The target is an AsnC/Lrp transcription regulator ligand binding domain-containing protein from Nitrososphaerota.

Target sequence: MPTAYVMIACDYGQEEQVLEELKAIDRVIEARGTEGHYDIVAEIESKTIDEINTTVSEKIRRIDGVRSTLILLAQC

Starting antibody Fv, numbered sequentially along each chain: VH: EVQLLESGGGLVQPGGSLRLSCAASGFTVSGLSMSWVRQAPGKGLEWVSAIYGKEGSIYYADSVKGRFTISRDNSKNTLYLQMNSLRAEDTAVYYCAKVMSLTLAFLFWGQGTLVTVSS VL: DIQMTQSPSSLSASVGDRVTITCRASQSIGSYLNWYQQKPGKAPKLLIYAAKHAKSGVPSRFSGSGSGTDFTLTISSLQPEDFATYYCQQSYSNLLTFGQGTKVEIK

Predicted complex (target, then binder):
């Protein structure tokens, strides 16, 4: 099954709330805090790459406090 | 660290008005979902009102519609509840809460402020 | 308007008991159900969201299940600090509603 890592940048003070919201999304396997330009990395696994893109656009990006996302498709 | 601090509660006569404030720290309230929840002494939780998202869509419980107004002041990072035409049944501790955007769960709660409506 | 009915309204149990609290919605709400714990004199705190997801830091003895109209909060082994009132809350509608609460007392 296709896997992606989504880097997520958050608005000030929103990291905890965004992290909890991500855990409620069915296709999100794991989410954890990071340091640097991005605040969170989420691992997404779905049946198709289109479903991964839809999860990011229709769910992750709609979470209050998400400023930007970067999708990194896993090779294999 | 996220904190919510309610203020403005007190004793008021029926028909009176109060404005509750909820000062937020550790995050900005602009564009976020926030809510007021109340609890009468010895009773359960009752949702009062919410403002959702950056569009600021506003909803009220039927028991307060037309009498209460929720608002936020982004420059002061504060959520408000203007309560007019107060009744004895409005007596409660009023909590401010930050609402999760997908699940609409109340993630962070303030300590509450007591409103007593009595002659 | 979506009504939430909790049962039981109160219960007494011993330390170590398995405790089950149920919540029923007046219509199907999918998995849009959240659970809160409130101790006397304190604000409520979130335990479970989206029916089954425990908030970070919540002890593993707390679990949630259900979908549609029937939901359950389970405490697998009751501890003295679990003396509290528990509330369910639907979030299917933008007009949110709580159950009436379940008071858990330690024998």

All structures here are predicted, and every binding outcome is computed from them rather than measured.

The first candidate combines VH G31N, S33K and L107Q. In CDR-H1, Gly31 grazes the target's Asp64 and Ser33 hydrogen-bonds to it, while Leu107 in CDR-H3 rests against target Gln17. Relative to the starting design, the mutations are predicted to strongly disfavor complex formation. No reliable pose emerges, so there are no new contacts to inspect. Larger side chains may crowd Asp64, but no single mutation can be blamed.

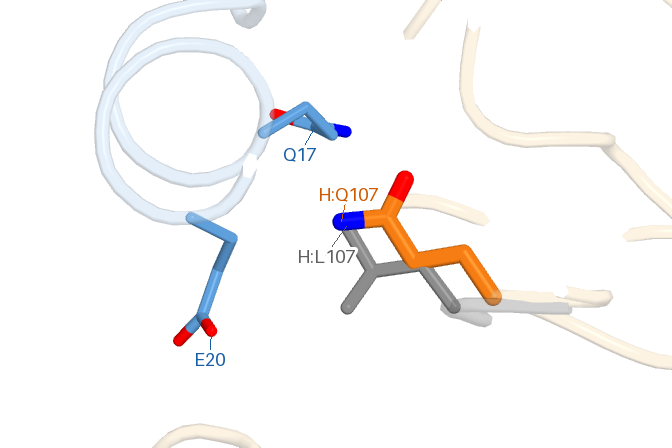
VH L107Q beside target Gln17 and Glu20, with the old side chain in gray, the new one in orange and target residues in blue. Throughout, dashed lines are the polar contacts of just the one model drawn; the text counts only contacts that most of the models share.

The next candidate carries VH S101N and VL Y49H. VH Ser101 hydrogen-bonds to target Glu21 and the Asp64 backbone, and the framework residue VL Tyr49 bonds to target Glu20 and lies against Ala24. The predicted hold on the target is neither tighter nor looser. Asn101 keeps the backbone bond to Glu21 and reaches the backbones of target Arg62 and Asp64, while His49 retains Glu20 but gives up Ala24. Gains and losses plausibly cancel.

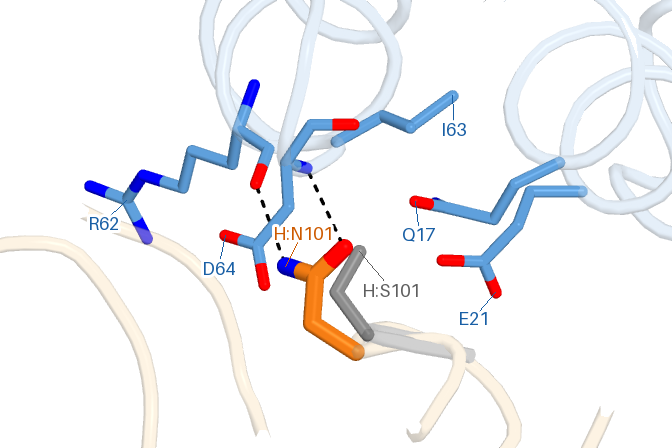
VH S101N with target Glu21, Arg62, Ile63 and Asp64.

VH T28Y and T103F enlarge two peripheral residues: Thr28 skims target Tyr12 and Gln14, and Thr103 skims Glu21 and Ala24. Carrying both, the binder is essentially unchanged in predicted binding. The new rings settle against Tyr12 and Ala24, respectively, but VL His53 loses its hydrogen bond to the target's Lys23 backbone, which may offset the added contact.

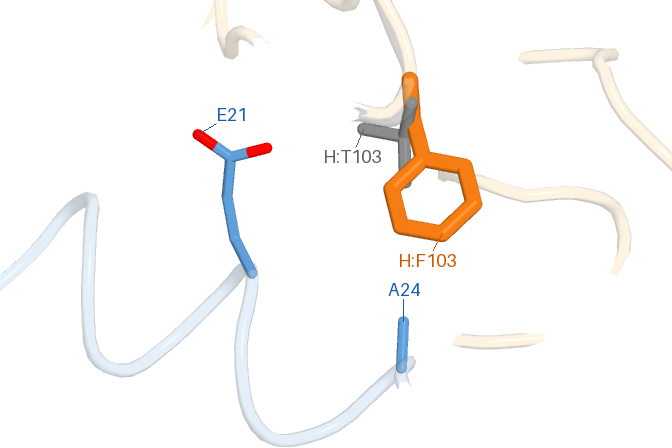
VH T103F with target Glu21 and Ala24.

VH S101M replaces the hydroxyl near target Glu21 and Asp64, and VH F108L removes a ring lying against target Glu16. In this mutant, predicted target binding is preserved. Met101 keeps the backbone bond to Glu21 and still touches Asp64, while Leu108 only brushes Gln17. Neither the serine hydroxyl nor the phenylalanine ring appears essential.

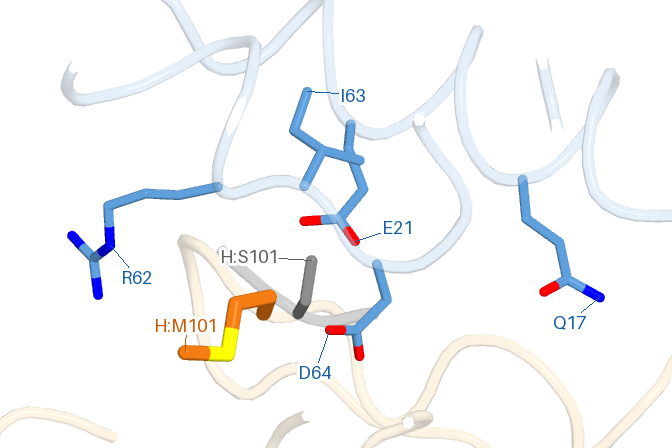
VH S101M with target Glu21, Ile63 and Asp64.

VH T103F, at the edge of target Glu21 and Ala24, is now paired with VL N94D, a CDR-L3 position with no lasting target contact. Relative to the working design, still the starting sequence, the pair seems to disfavor the modelled complex. Phe103 again meets Ala24, VL His53 again loses its bond, and Asp94 stays clear of the target. Extra negative charge may suit this acidic surface poorly, but the contacts do not explain the decline.

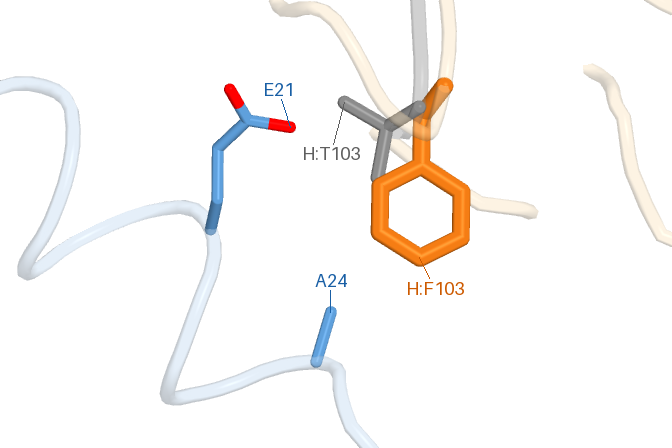
VH T103F beside target Glu21 and Ala24.

The mutations here are VH F27H and K98R. Phe27 sits against target Gly13, and Lys98 hydrogen-bonds to target Gln14 and leans on Gln17. The computed hold is about the same. His27 shifts to Gln14, and Arg98 keeps the Gln14 bond while adding one to the Asp64 backbone. Some packing against Glu16, Glu21 and Ala24 disappears elsewhere. Either long, basic hydrogen-bond donor appears acceptable at VH 98.

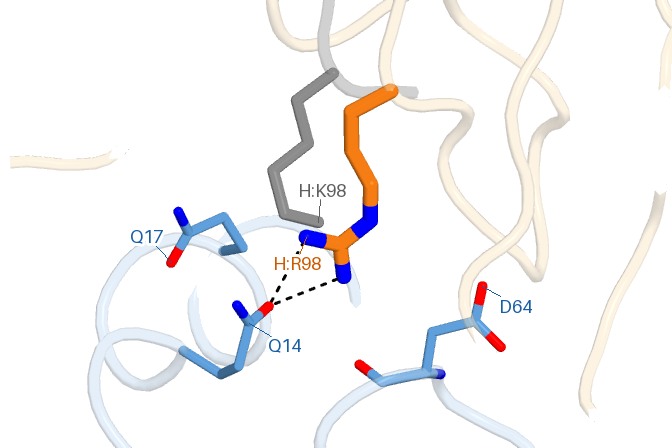
VH K98R with target Gln14, Gln17 and Asp64.

VH T103S trims the residue that skims target Glu21 and Ala24, and VL G30S alters a CDR-L1 position off the interface. With these, the binder is expected to bind much as before. Ser103 still grazes Glu21, VL Ser30 makes no steady contact, and VH Ser101 picks up target Ile63. The threonine methyl probably contributes little.

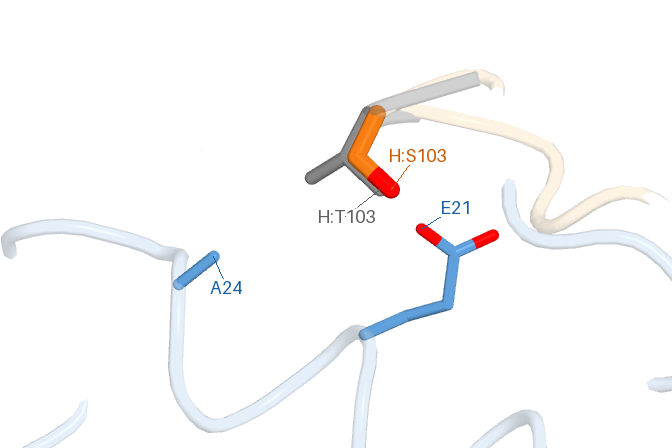
VH T103S with target Glu21 and Ala24.

VH S33R replaces a small hydrogen-bond partner of target Asp64, and VH T103H enlarges the residue near Glu21 and Ala24. The mutant's predicted binding is diminished. Arg33 forms a salt bridge with Asp64 and His103 touches Ala24, yet VL Tyr49 loses its packing against Glu20 and VL His53 its bond to Lys23. The added bulk may unsettle the VL side, costing more than the salt bridge returns.

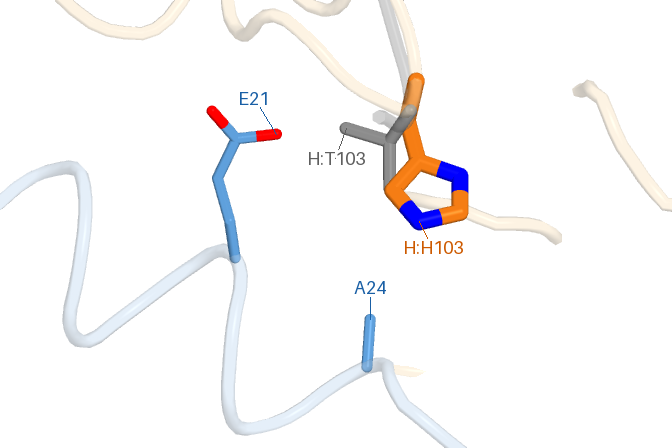
VH T103H with target Glu21 and Ala24.

VH S101N is combined with VH T103Y, altering both the serine that links target Glu21 and Asp64 and the threonine near Ala24. Relative to the working design, the combination is predicted to disfavor complex formation severely. The binder finds no dependable pose. Asn101 and a ring at 103 were each tolerated with other partners, so the trouble may lie in the tyrosine itself or in enlarging two nearby loop residues together.

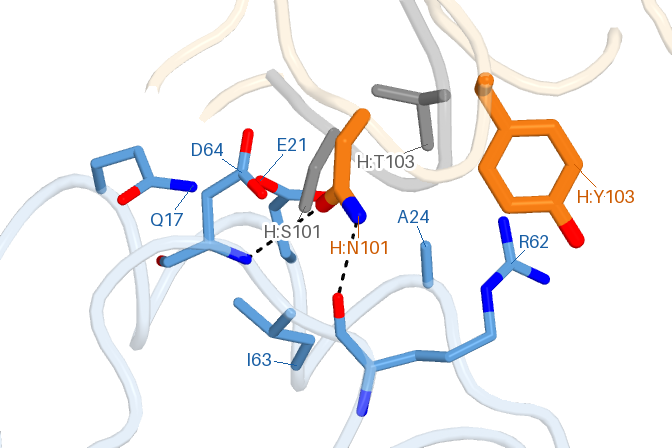
VH S101N and T103Y with target Glu21, Ala24 and Asp64.

VH L32Q and M100N make two hydrophobic residues polar. Leu32 touches target Gln14 and Asp64, and Met100 lies across Glu20 and Glu21 on the target helix. The predicted hold is far looser, and the complex cannot be placed with confidence. A short amide may be unable to cover the glutamates' aliphatic stems as methionine does, though Gln32 could also be responsible.

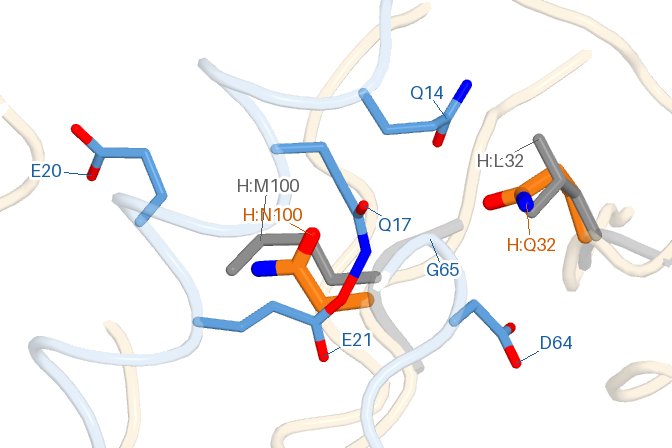
VH L32Q and M100N with target Gln14, Glu20, Glu21 and Asp64.

This candidate carries VH G53L, VH S101T and VL A54D. Gly53 in CDR-H2 grazes target Asp64, Ser101 bonds to Glu21 and Asp64, and Ala54 in CDR-L2 grazes Glu20. The binder is effectively unchanged in computed binding. Leu53 now rests on Asp64, Thr101 keeps the serine's bonds and adds Ile63, and the Asp54 backbone bonds to target Lys23. VH Lys98 also gains a salt bridge to Asp64, while VL His53 leaves Ala24. The contacts do not reveal why this richer network brings no gain.

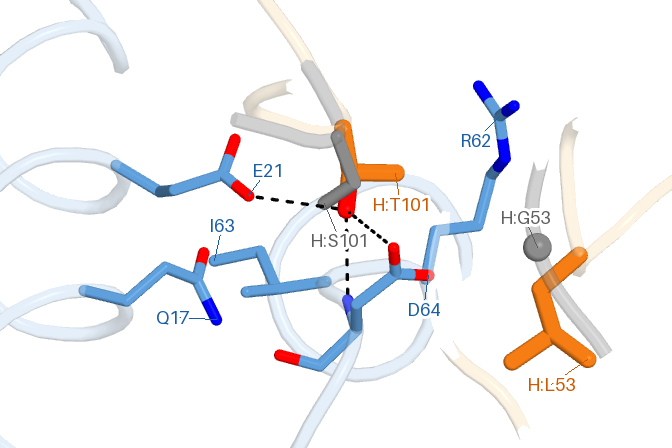
VH S101T and G53L with target Glu21, Ile63 and Asp64.

VH S33T and L107Y come with VL S91G. Ser33 bonds to target Asp64, Leu107 touches Gln17, and Ser91 has no regular target contact. Predicted binding is enhanced, and this mutant becomes the working design. Thr33 holds Asp64 through both backbone and side chain, Tyr107 spans Gln17 and Glu20, and VL Gly91 stays off the interface. VH Lys98 and Met100 also gain contacts with Gln17. Better coverage of the helix and a firmer grip on Asp64 probably outweigh contacts lost at Glu16, Glu21 and Lys23, though no mutation is tested alone.

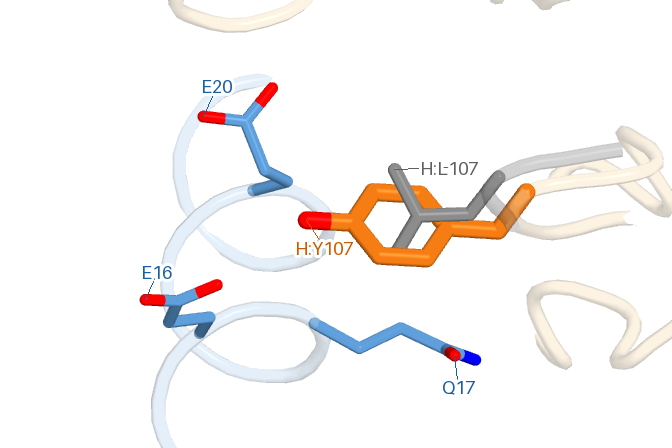
VH L107Y with target Glu16, Gln17 and Glu20.

On that background come VH L102K and T103S. Leu102 bonds through its backbone to target Glu21 and nestles against Ile25 and Ile63, while Thr103 makes only glancing contact. Relative to the working design, the pair seems to strongly disfavor the predicted complex. Lys102 keeps the backbone bond but loses both isoleucines, and Ser103 drifts out of contact. Since T103S was tolerated earlier, a charge on this hydrophobic patch is the likelier cause.

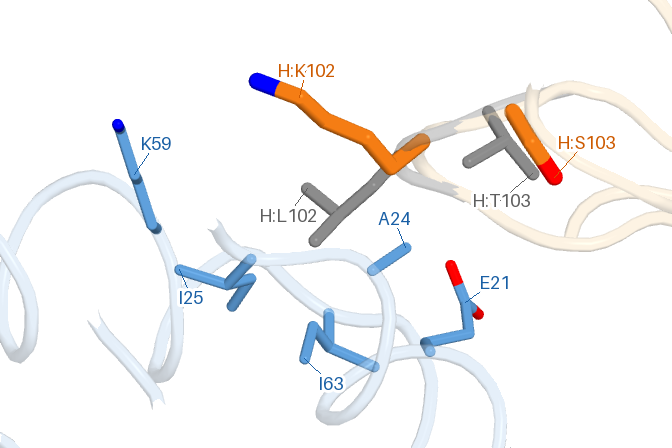
VH L102K and T103S with target Glu21, Ile25 and Ile63.

VH S30D and L32T both fall in CDR-H1, where Ser30 has no steady target contact and Leu32 lies against target Gln14 and Asp64. The modelled hold is tighter, and both mutations are carried forward. Asp30 remains off the target and Thr32 only brushes the leucine's partners, but VH Tyr107 now touches and hydrogen-bonds to Glu16. The benefit may be indirect, with a smaller residue at 32 letting the binder seat differently.

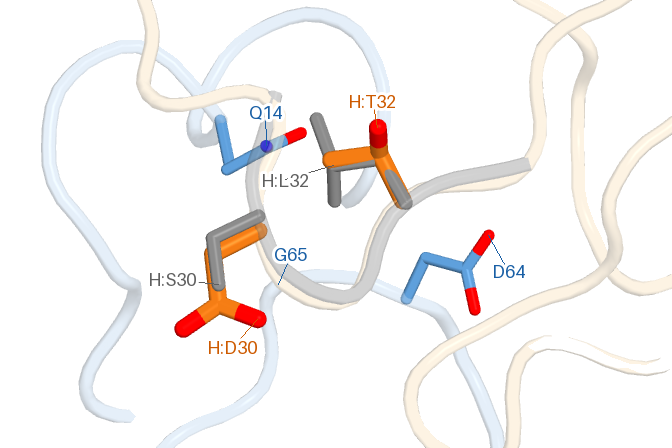
VH L32T and S30D with target Gln14, Asp64 and Gly65.

Next are VH G31N and Y107D. Gly31 grazes target Asp64, and Tyr107 covers Glu16, Gln17 and Glu20. Carrying them, the binder is impaired in predicted binding. Asn31 only skims target Asp11 and Asp64, while Asp107 puts a negative charge close to Glu20. VH Lys98 and Val99 lose their bonds to Gln17, although VL Lys55 gains a salt bridge to Glu20. Charge repulsion and loss of the ring are the likely costs.

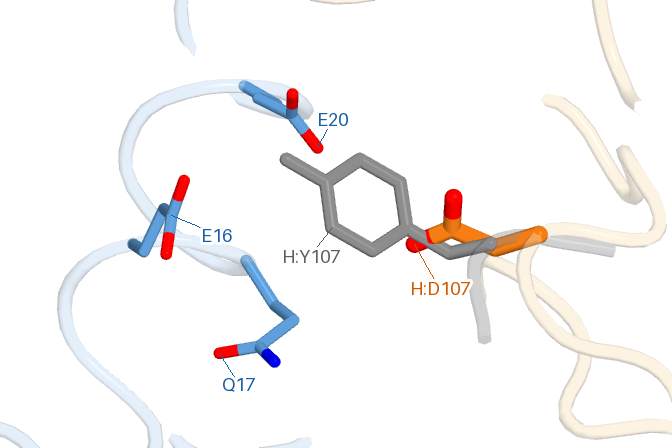
VH Y107D with target Glu16, Gln17 and Glu20.

VH M100Y, S101G and F108Y all alter CDR-H3. Met100 covers target Gln17, Glu20 and Glu21, Ser101 links Glu21 and Asp64, and Phe108 now only grazes the helix. The mutant's computed binding is sharply diminished. Tyr100 touches the same residues, but Gly101 keeps only the backbone bond to Glu21, and Tyr108 makes no lasting contact. Hydrogen bonds from VH Lys98, Val99 and Tyr107 also vanish. A flexible glycine beside a bulky ring may disturb the whole loop.

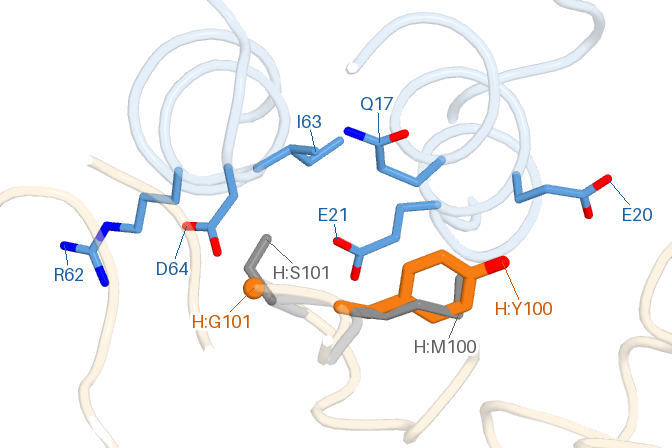
VH S101G and M100Y with target Gln17, Glu20, Glu21 and Asp64.

VH T28S trims a residue skimming target Tyr12 and Gln14, and VL L96S changes a CDR-L3 residue off the interface. Relative to the working design, the pair is predicted to favor complex formation, and it is kept. Ser28 merely brushes Gln14 and Ser96 stays away from the target, but VH Thr32 gains a hydrogen bond to Gln14 as VH Phe27 leaves Gly13. A small rearrangement of CDR-H1 may be responsible.

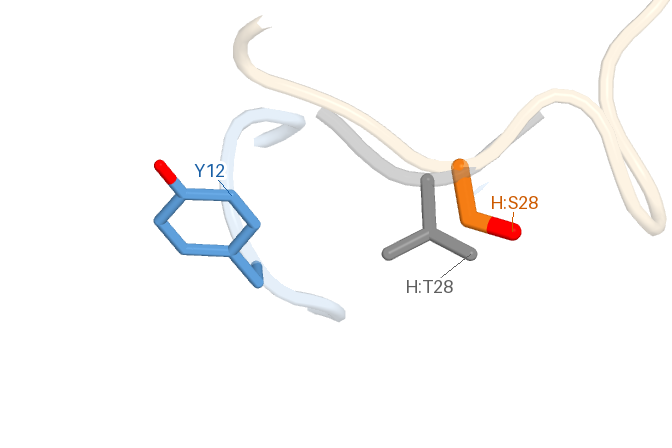
VH T28S beside target Tyr12.

The best design overall carries VH T28S, S30D, L32T, S33T and L107Y with VL S91G and L96S. It has a confidently modelled interface and is predicted to bind far better than the starting design.

Final sequence: VH: EVQLLESGGGLVQPGGSLRLSCAASGFSVDGTTMSWVRQAPGKGLEWVSAIYGKEGSIYYADSVKGRFTISRDNSKNTLYLQMNSLRAEDTAVYYCAKVMSLTLAFYFWGQGTLVTVSS VL: DIQMTQSPSSLSASVGDRVTITCRASQSIGSYLNWYQQKPGKAPKLLIYAAKHAKSGVPSRFSGSGSGTDFTLTISSLQPEDFATYYCQQGYSNLSTFGQGTKVEIK

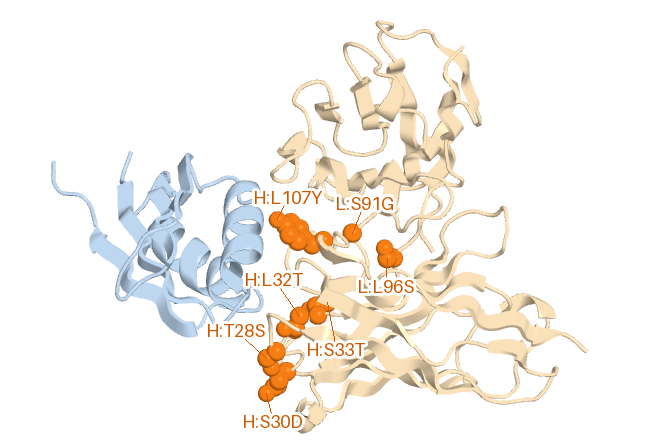
The final complex, with the target in pale blue, the binder in pale orange and side chains that differ from the start as orange spheres.

The predictions favor a binder that covers the target's acidic helix from Gln14 to Ala24 and grips the loop at Asp64. CDR-H3 carries most of the interface. It does best with a long basic residue at VH 98 for Gln14, methionine at 100 along the helix, leucine at 102 against Ile25 and Ile63, and tyrosine at 107 over Gln17 and Glu20, bonded to Glu16. The backbones of VH 101 and 102 bond to Glu21, and position 101 accepts several side chains that reach Asp64. In CDR-H1, small hydroxyl residues are favored, with threonines at 32 and 33 bonding to Gln14 and Asp64. VL Tyr49, His53 and Ser56 support the interface at Glu20 and Ala24.

Because the mutations came in groups, the cautions are inferences. The predictions argue against charge at VH 102, an acid at 107, long basic residues at 33, asparagine at 31, and replacing Met100 or reducing 101 to glycine. Rings at VH 103 never accompany a gain, and an added salt bridge or extra contact does not by itself improve predicted binding.